# Redesigning an antibody Fv against an XRE family regulator

The target is an XRE family transcriptional regulator from Chlamydiota: MAKKDERRKNPILIEFAKKVRSRRYELGLTQEKLAEIAEFHVNFIGGIERATRNPSLISIVKLASALKINLRDLIPFK

The starting Fv, with each chain numbered sequentially: VH: QVQLQQSGDDLVKPGASVKLSCKASGYTFSIYNLDWIKQRPGQGLEWIGRIVLVLDLIYYNEIFKGKATLTVDISSSTAYIQLSSLSSEDSAVYFCARLRILVAAFDYWGQGTSVTVSS VL: DIQMTQSPASLSASVGETVTITCRTSGDEDSLVAWYQQKQGKSPQLLVYNTDDLADGVPSRFSGSGSVTQYTLKISSLQPEDFGNYYCQHFGPGSLTFGGGTKVEIK

Backbone model:
Amino acid sequence: MAKKDERRKNPILIEFAKKVRSRRYELGLTQEKLAEIAEFHVNFIGGIERATRNPSLISIVKLASALKINLRDLIPFK
Amino acid sequence: QVQLQQSGDDLVKPGASVKLSCKASGYTFSIYNLDWIKQRPGQGLEWIGRIVLVLDLIYYNEIFKGKATLTVDISSSTAYIQLSSLSSEDSAVYFCARLRILVAAFDYWGQGTSVTVSS
Amino acid sequence: DIQMTQSPASLSASVGETVTITCRTSGDEDSLVAWYQQKQGKSPQLLVYNTDDLADGVPSRFSGSGSVTQYTLKISSLQPEDFGNYYCQHFGPGSLTFGGGTKVEIK
């Protein structure tokens, strides 16, 4: 994994990253296995969990399905 | 209200087996993970394993493979741990604990069951 | 396997003092770390999750921080009810490790 960028990251992506990682760990999945289930390249999952990617709505829906969780639970709220 | 009610304490002989229960109430049992944790007297916490209900999978700490067997009865919202070939090292308090969804931490714990292996 | 080294094993402090408990991991990436308080003869209770998120009902004098290999629980302005044992927890995919614990005693 690349060293954390000192530039300010979007807080919404940071919170989303925490939720995705937490759920993936709860299910006992590697990033590779989650990528397989959700039909993504593993680099996409890595980017999500590092908060360096802004996923599309369709991608978020696919992630929620693969993580066996309601979409609304993955969406960070303020 | 979420509650994890564990079975009563046991005094058992070396070489025997014991099966402990953890009955869940107050939440949708089938969507949460439930883990077992060991604590020997005056010692720290030791993770035994996890029941991942949405995937019908069980993960074990390697040091407990062959010692502990985790099972679940969804219809009664009850998780079980069976400990085999008991020795003095198995004398401990055994906790069940619920993983909170999207938190990666235990938000509710059972009261603990003390297992004492007599000499 | 990820190893967790929690320090100190024990500390003595007076009411009103600030204390810090540290956990170090052998991993090379950010971890999901939680902190628990356990009173004698009781079940552990969650204080902090995801490194720095405070659990519901936990007083704001508790705070968590850290990244990668070092994680810290800070208890500001200790109160009588804060004396007890504290454990960190590293959460991995299909795995979980507790730190060895820290006993916080009244001086």

All structures and outcomes here are model predictions, and none has been tested by experiment.

## 1. Heavy R50P

Heavy R50, in CDR-H2, only grazes target Y25 and E26. Against the parent, which for now is the starting design, R50P is predicted to bind more weakly.

Proline makes no lasting contact, and nearby heavy Y59 loses both its hydrogen bond to the target L27 backbone and its packing against G28. Proline's rigid ring may disturb the structure that positions Y59. The parent stays.

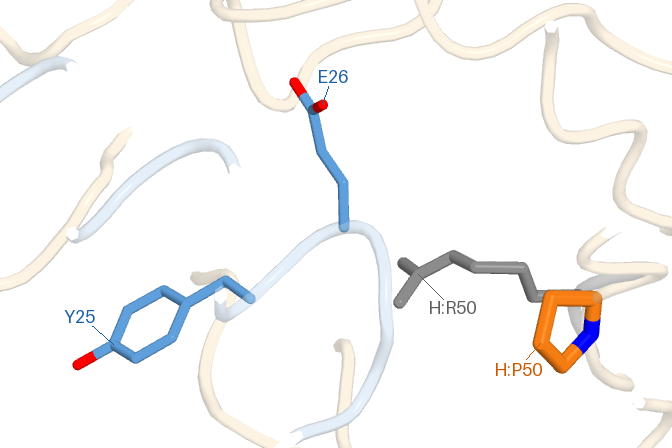
Heavy R50P near target Y25 and E26, with the old side chain in gray, the new one in orange and target residues in blue. The close-ups each come from a single predicted structure, whose polar contacts are dashed; only those that persist from model to model count as bonds in the text.

## 2. Heavy L55Q + light L32V

Heavy L55 rests against target L27 and K68, and light L32 against target S22 and Y25. With both changes in, predicted affinity falls.

Glutamine keeps the same neighbors, while valine trades S22 for R21. A polar amide may suit L27 less well, or valine may be too short, but this variant cannot separate the two. Neither is kept.

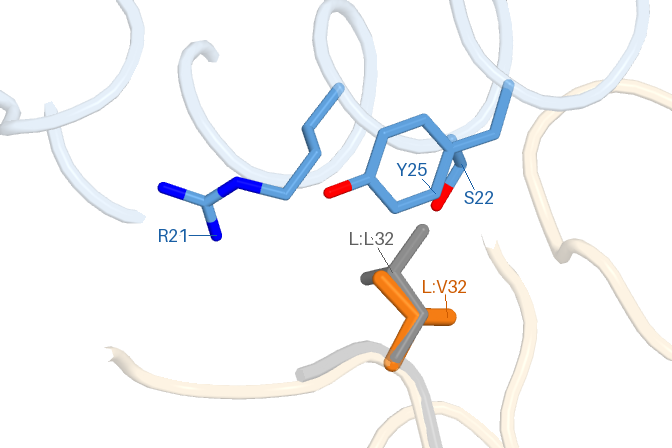
Light L32V with target R21, S22 and Y25.

## 3. Light F91G

Light F91, in CDR-L3, lies against target Y25 and E26. Carrying F91G, the modelled complex appears as stable as the parent.

Glycine hardly reaches Y25, and heavy I101 loses touch with target I69. In exchange, heavy R50 hydrogen-bonds to the Y25 backbone and light P93 meets target L29. These shifts may offset the missing ring. The parent is unchanged.

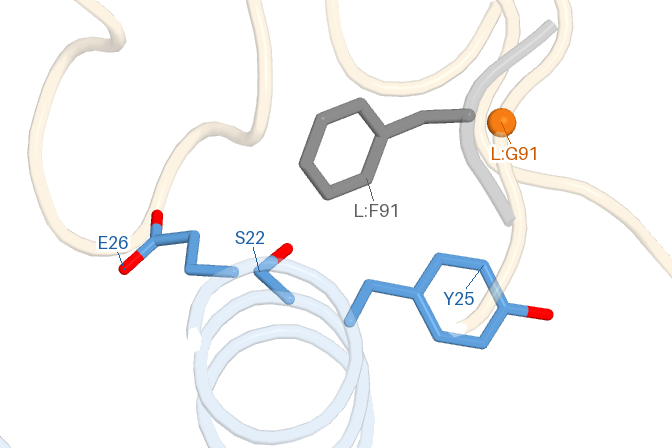
Light F91G with target S22, Y25 and E26.

## 4. Light F91Q

The same ring beside target Y25 and E26 now becomes a polar amide. The predicted effect is negligible.

Glutamine only brushes Y25. Heavy R50 gains a hydrogen bond to the target E26 backbone, while heavy Y59 loses its bond to L27. The ring again looks dispensable, though the parent retains it.

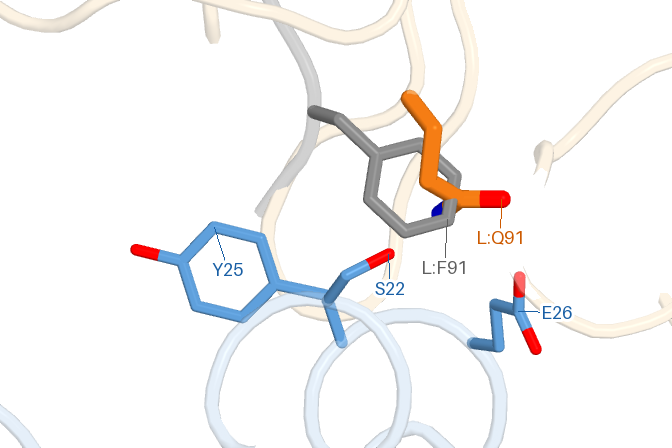
Light F91Q with target S22, Y25 and E26.

## 5. Heavy V54S + light L32P

Heavy V54 touches target K68, and light L32 sits against target S22 and Y25. This variant is predicted to be a far weaker binder than the parent.

The model cannot place it reliably, so there are no contacts to read. Serine removes nonpolar surface and proline constrains CDR-L1, and either could be responsible. Both are dropped.

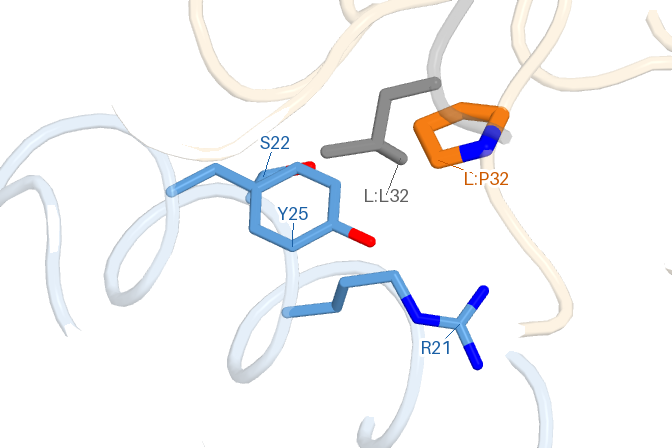
Light L32P with target R21, S22 and Y25.

## 6. Heavy V54I

This change adds one carbon to the valine beside target K68. Versus the parent, predicted binding is equivalent.

Isoleucine meets the same lysine and finds no new partner, so the extra bulk seems to add little. Valine stays.

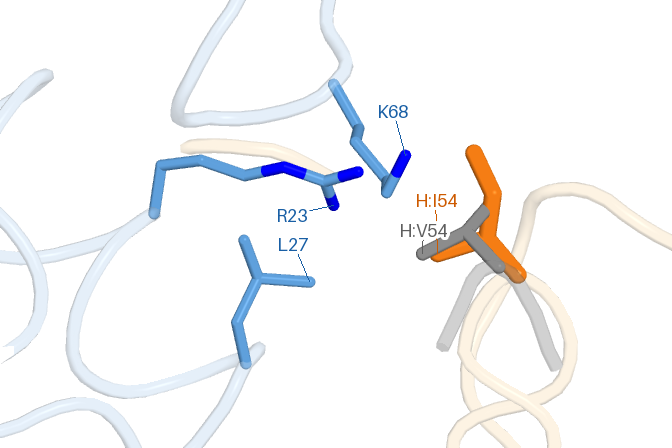
Heavy V54I with target R23, L27 and K68.

## 7. Light N50G

Light N50, in CDR-L2, makes glancing contact with target S22. When glycine replaces it, computed affinity holds.

The glycine backbone hydrogen-bonds to target K18, and light D53 forms a salt bridge with that lysine. The contacts don't explain why this brings no gain, and the change is not kept.

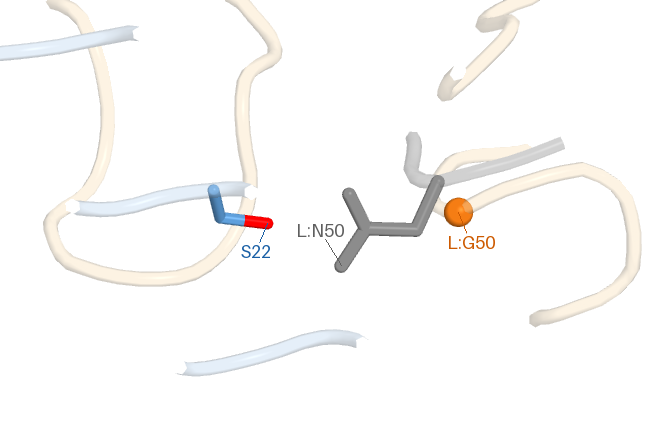
Light N50G beside target S22.

## 8. Heavy I31G + heavy L102Y

Heavy I31 just reaches target R23. Heavy L102, in CDR-H3, nestles among target K19, R23, I69 and D73, and its backbone hydrogen-bonds to E26. With both changes, the modelled complex appears far less stable than the parent.

Glycine loses contact, but tyrosine keeps all of leucine's partners and adds a backbone bond to target S22. Light D53 also pairs with target K18. The contacts alone don't account for the loss: the ring may crowd the site, or glycine may loosen CDR-H1. The parent stands.

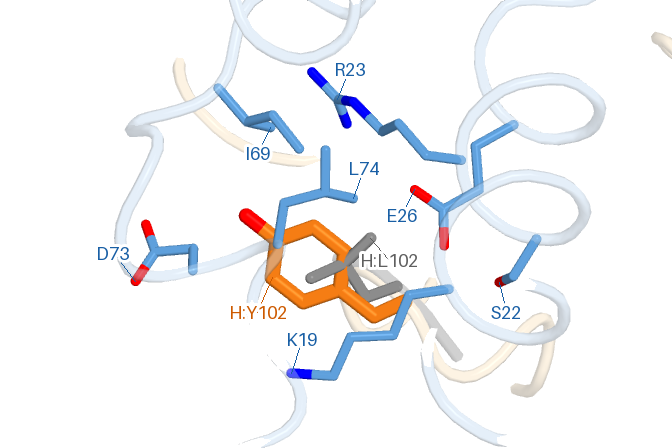
Heavy L102Y with target K19, S22, R23, E26, I69 and D73.

## 9. Heavy V54Y + light P93V

Heavy V54 contacts target K68, while light P93 lies against target Y25 and G28. The predicted verdict is strongly detrimental.

Both new residues keep those partners, light V93 adds target L29, and light D53 pairs with target K18. However, heavy I101 leaves target I69, and the backbone bond from heavy A104 moves from target E26 to S22. That shift in CDR-H3 may be the cost, and either change could cause it. Neither carries forward.

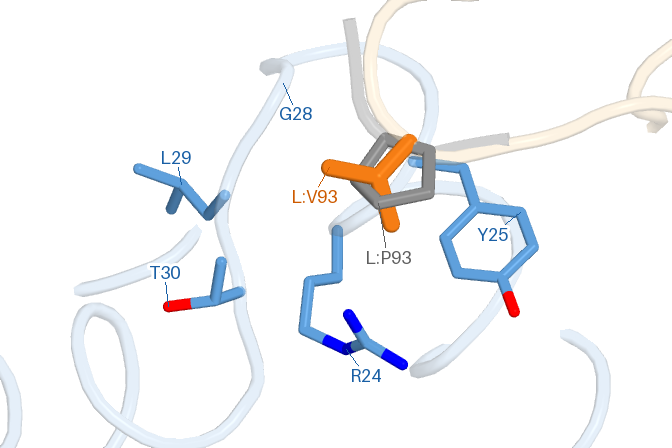
Light P93V with target Y25, G28 and L29.

## 10. Heavy L102G + light F91A

Two large side chains are trimmed: heavy L102, among target K19, R23, I69 and D73, and light F91, against target Y25 and E26. The variant is predicted to be a stronger binder than the parent.

Glycine gives up the packing, but its backbone bonds to both S22 and E26. Alanine scarcely meets Y25, heavy R50 bonds to the Y25 backbone, and light N50 settles against target K18. Less bulk may let the loops seat more closely. Earlier changes at light 91 were neutral, which hints at a role for G102, but neither change is tested alone. This becomes the parent.

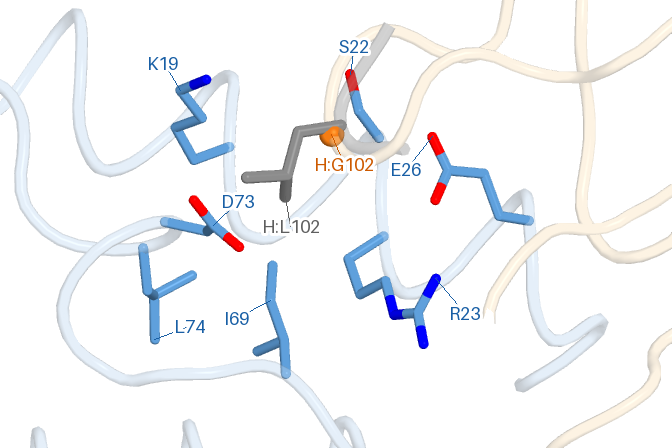
Heavy L102G with target K19, S22, R23, E26, I69 and D73.

## 11. Heavy R50I + heavy G102N

Heavy R50 now bonds to the target Y25 backbone, and the backbone of heavy G102 to target S22 and E26. Compared with the parent, predicted binding is far weaker.

Isoleucine cannot make arginine's hydrogen bond and only skims E26. Asparagine keeps the backbone bonds, touches target K19 and bonds to the D73 backbone. Losing arginine is a plausible cause, as R50P also fared worse, but a side chain at 102 may contribute. Both are discarded.

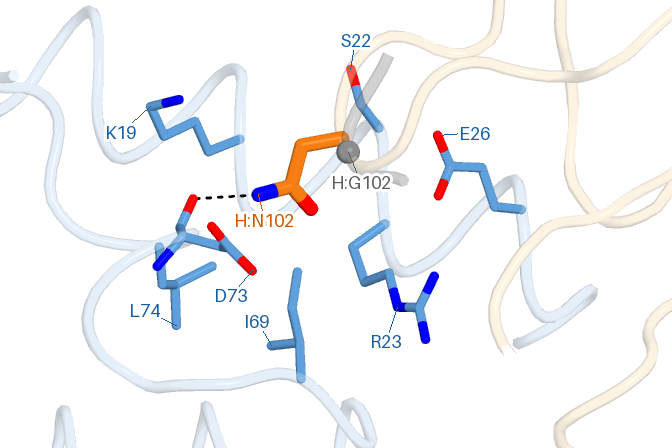
Heavy G102N with target K19, S22, E26 and D73.

## 12. Heavy V103F

Heavy V103 contacts the target through a backbone hydrogen bond to E26. With phenylalanine there, predicted affinity rises.

The bond persists and the ring finds no steady target partner. Elsewhere, light D52 moves near the like-charged target E15. These contacts don't explain the gain, though the ring might brace CDR-H3. V103F joins the parent.

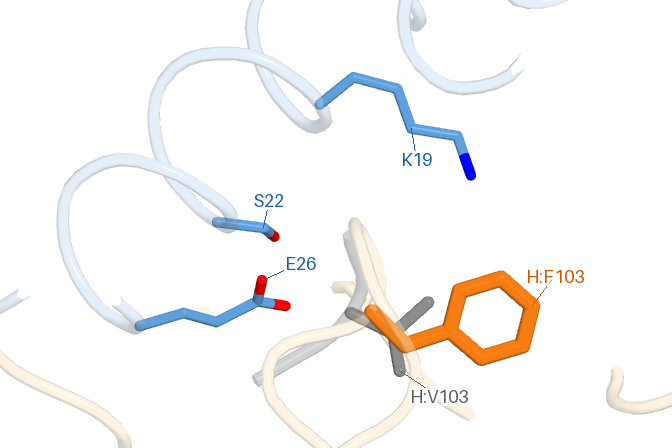
Heavy V103F with target K19, S22 and E26.

## 13. Light D52W

Light D52 sits near target E15 and forms a salt bridge with target K18. Carrying D52W, the modelled complex appears less stable than the parent.

Tryptophan makes no lasting contact, and neighboring light D53 loses its own bridge to K18. Any relief from repulsion is probably outweighed by letting go of the lysine. Aspartate stays.

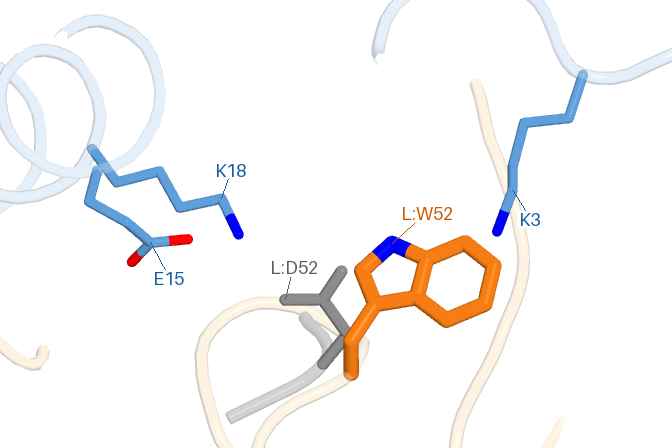
Light D52W with target K3, E15 and K18.

## 14. Heavy V52K + heavy I101H

Heavy V52 leans on target L27, and heavy I101 on target R23 and I69. The pair is predicted to be very damaging.

No dependable binding pose emerges. Both changes put a polar group where a hydrophobic side chain met the target, and lysine adds positive charge near target R23 and K68. Either could be at fault, and the parent is retained.

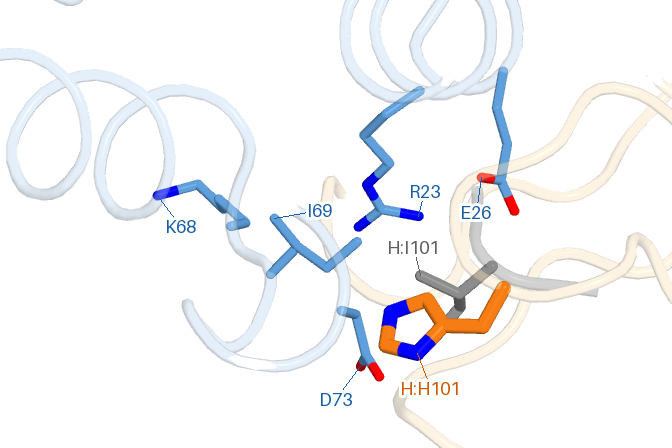
Heavy I101H with target R23, E26, K68, I69 and D73.

## 15. Heavy N33T + heavy A104L

Heavy N33 hydrogen-bonds to the target E26 backbone. Heavy A104 touches target S22 and bonds to E26 through its own backbone. Set against the parent, this variant is predicted to bind about equally well.

Threonine loses asparagine's bond, though heavy R50 picks one up to the E26 backbone. Leucine extends to target Y25 and E26, while light L32 loses Y25. Contacts seem to be swapped with no net benefit, and neither change is adopted.

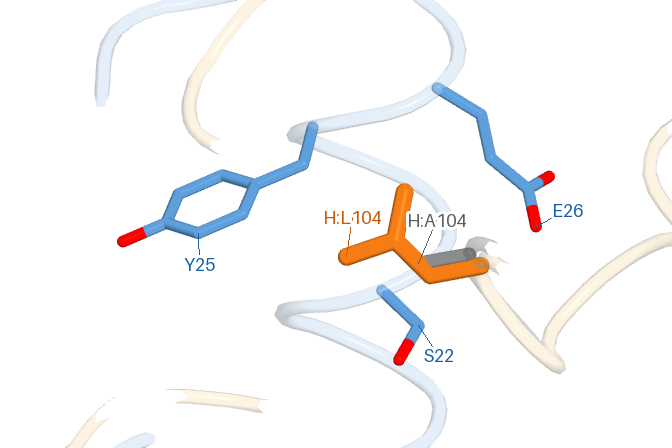
Heavy A104L with target S22, Y25 and E26.

## 16. Heavy R100G + light D53N

Heavy R100 has only marginal contact with target E26. Light D53 forms a salt bridge with target K18 but lies close to the negative E15. Versus the parent, predicted binding is stronger.

Glycine remains marginal, while asparagine hydrogen-bonds to both E15 and K18. A neutral amide can partner either charge, so it probably removes repulsion without abandoning the lysine. Glycine may also ease the shape of CDR-H3, and the credit cannot be divided. Both changes enter the parent.

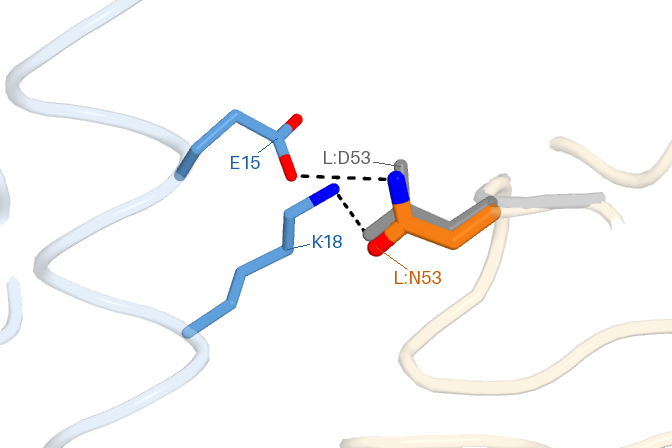
Light D53N with target E15 and K18.

## 17. Light N53R + light P93N

Light N53 bonds to target E15 and K18, and light P93 rests against target Y25 and G28. With these two changes, computed affinity drops.

Arginine loses both bonds and only grazes E15, perhaps repelled by K18. Asparagine at 93 keeps proline's contacts and adds a bond to the target L29 backbone. The lost bonds are a likely cause, though removing proline could also loosen CDR-L3. The parent stays.

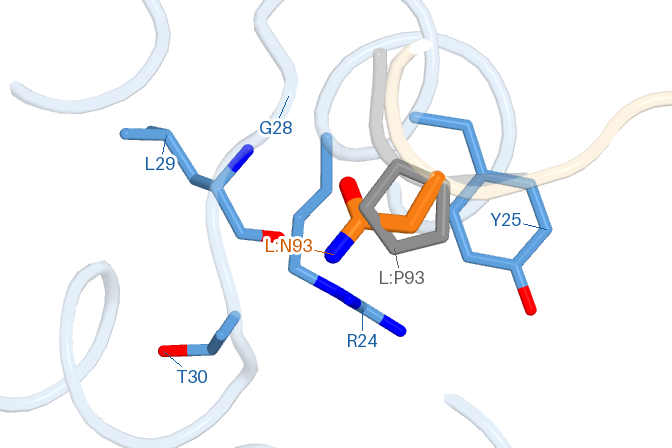
Light P93N with target Y25, G28 and L29.

## The final design

The best design is variant 16: VH: QVQLQQSGDDLVKPGASVKLSCKASGYTFSIYNLDWIKQRPGQGLEWIGRIVLVLDLIYYNEIFKGKATLTVDISSSTAYIQLSSLSSEDSAVYFCARLGIGFAAFDYWGQGTSVTVSS VL: DIQMTQSPASLSASVGETVTITCRTSGDEDSLVAWYQQKQGKSPQLLVYNTDNLADGVPSRFSGSGSVTQYTLKISSLQPEDFGNYYCQHAGPGSLTFGGGTKVEIK

It carries heavy R100G + L102G + V103F and light D53N + F91A. It is predicted to bind far better than the starting Fv, with a confidently modelled interface.

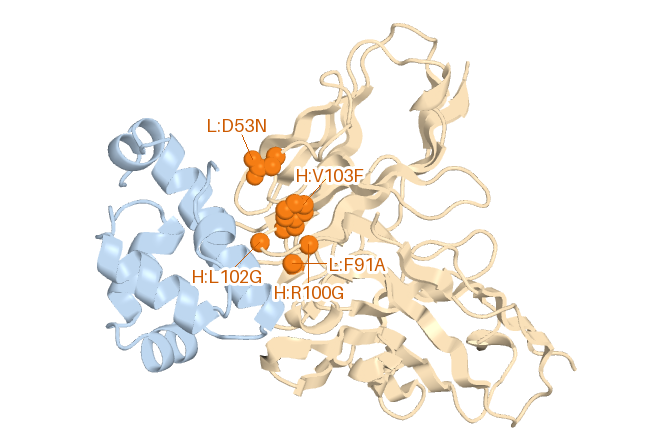
The final complex, with the target in pale blue, the binder in pale orange and the changed side chains as orange spheres.

## What this target wants

The predictions favor a binder built around target E26, which is held by the backbone of heavy G102, F103 and A104. Glycine at 102 and phenylalanine at 103 suit this loop, while variants with tyrosine or asparagine at 102 fare much worse, each alongside another change. Heavy R50, Y59 and N33 add hydrogen bonds to the target backbone from Y25 to L27. Both variants lacking R50 fall behind, whereas N33 looks more replaceable.

Around this core, the models favor modest hydrophobic side chains: heavy V52, V54 and L55 over target L27 and K68, heavy I101 against target R23 and I69, and light L32 and P93 at target Y25. Paired changes that put polar residues or proline into this group all lose ground. Light 91 needs no aromatic ring.

At target E15 and K18, the predictions favor aspartate at light 52 for the salt bridge, with a neutral amide at light 53 that can bond to both. They argue against changes that release K18, and against adding bulk just to make more contacts.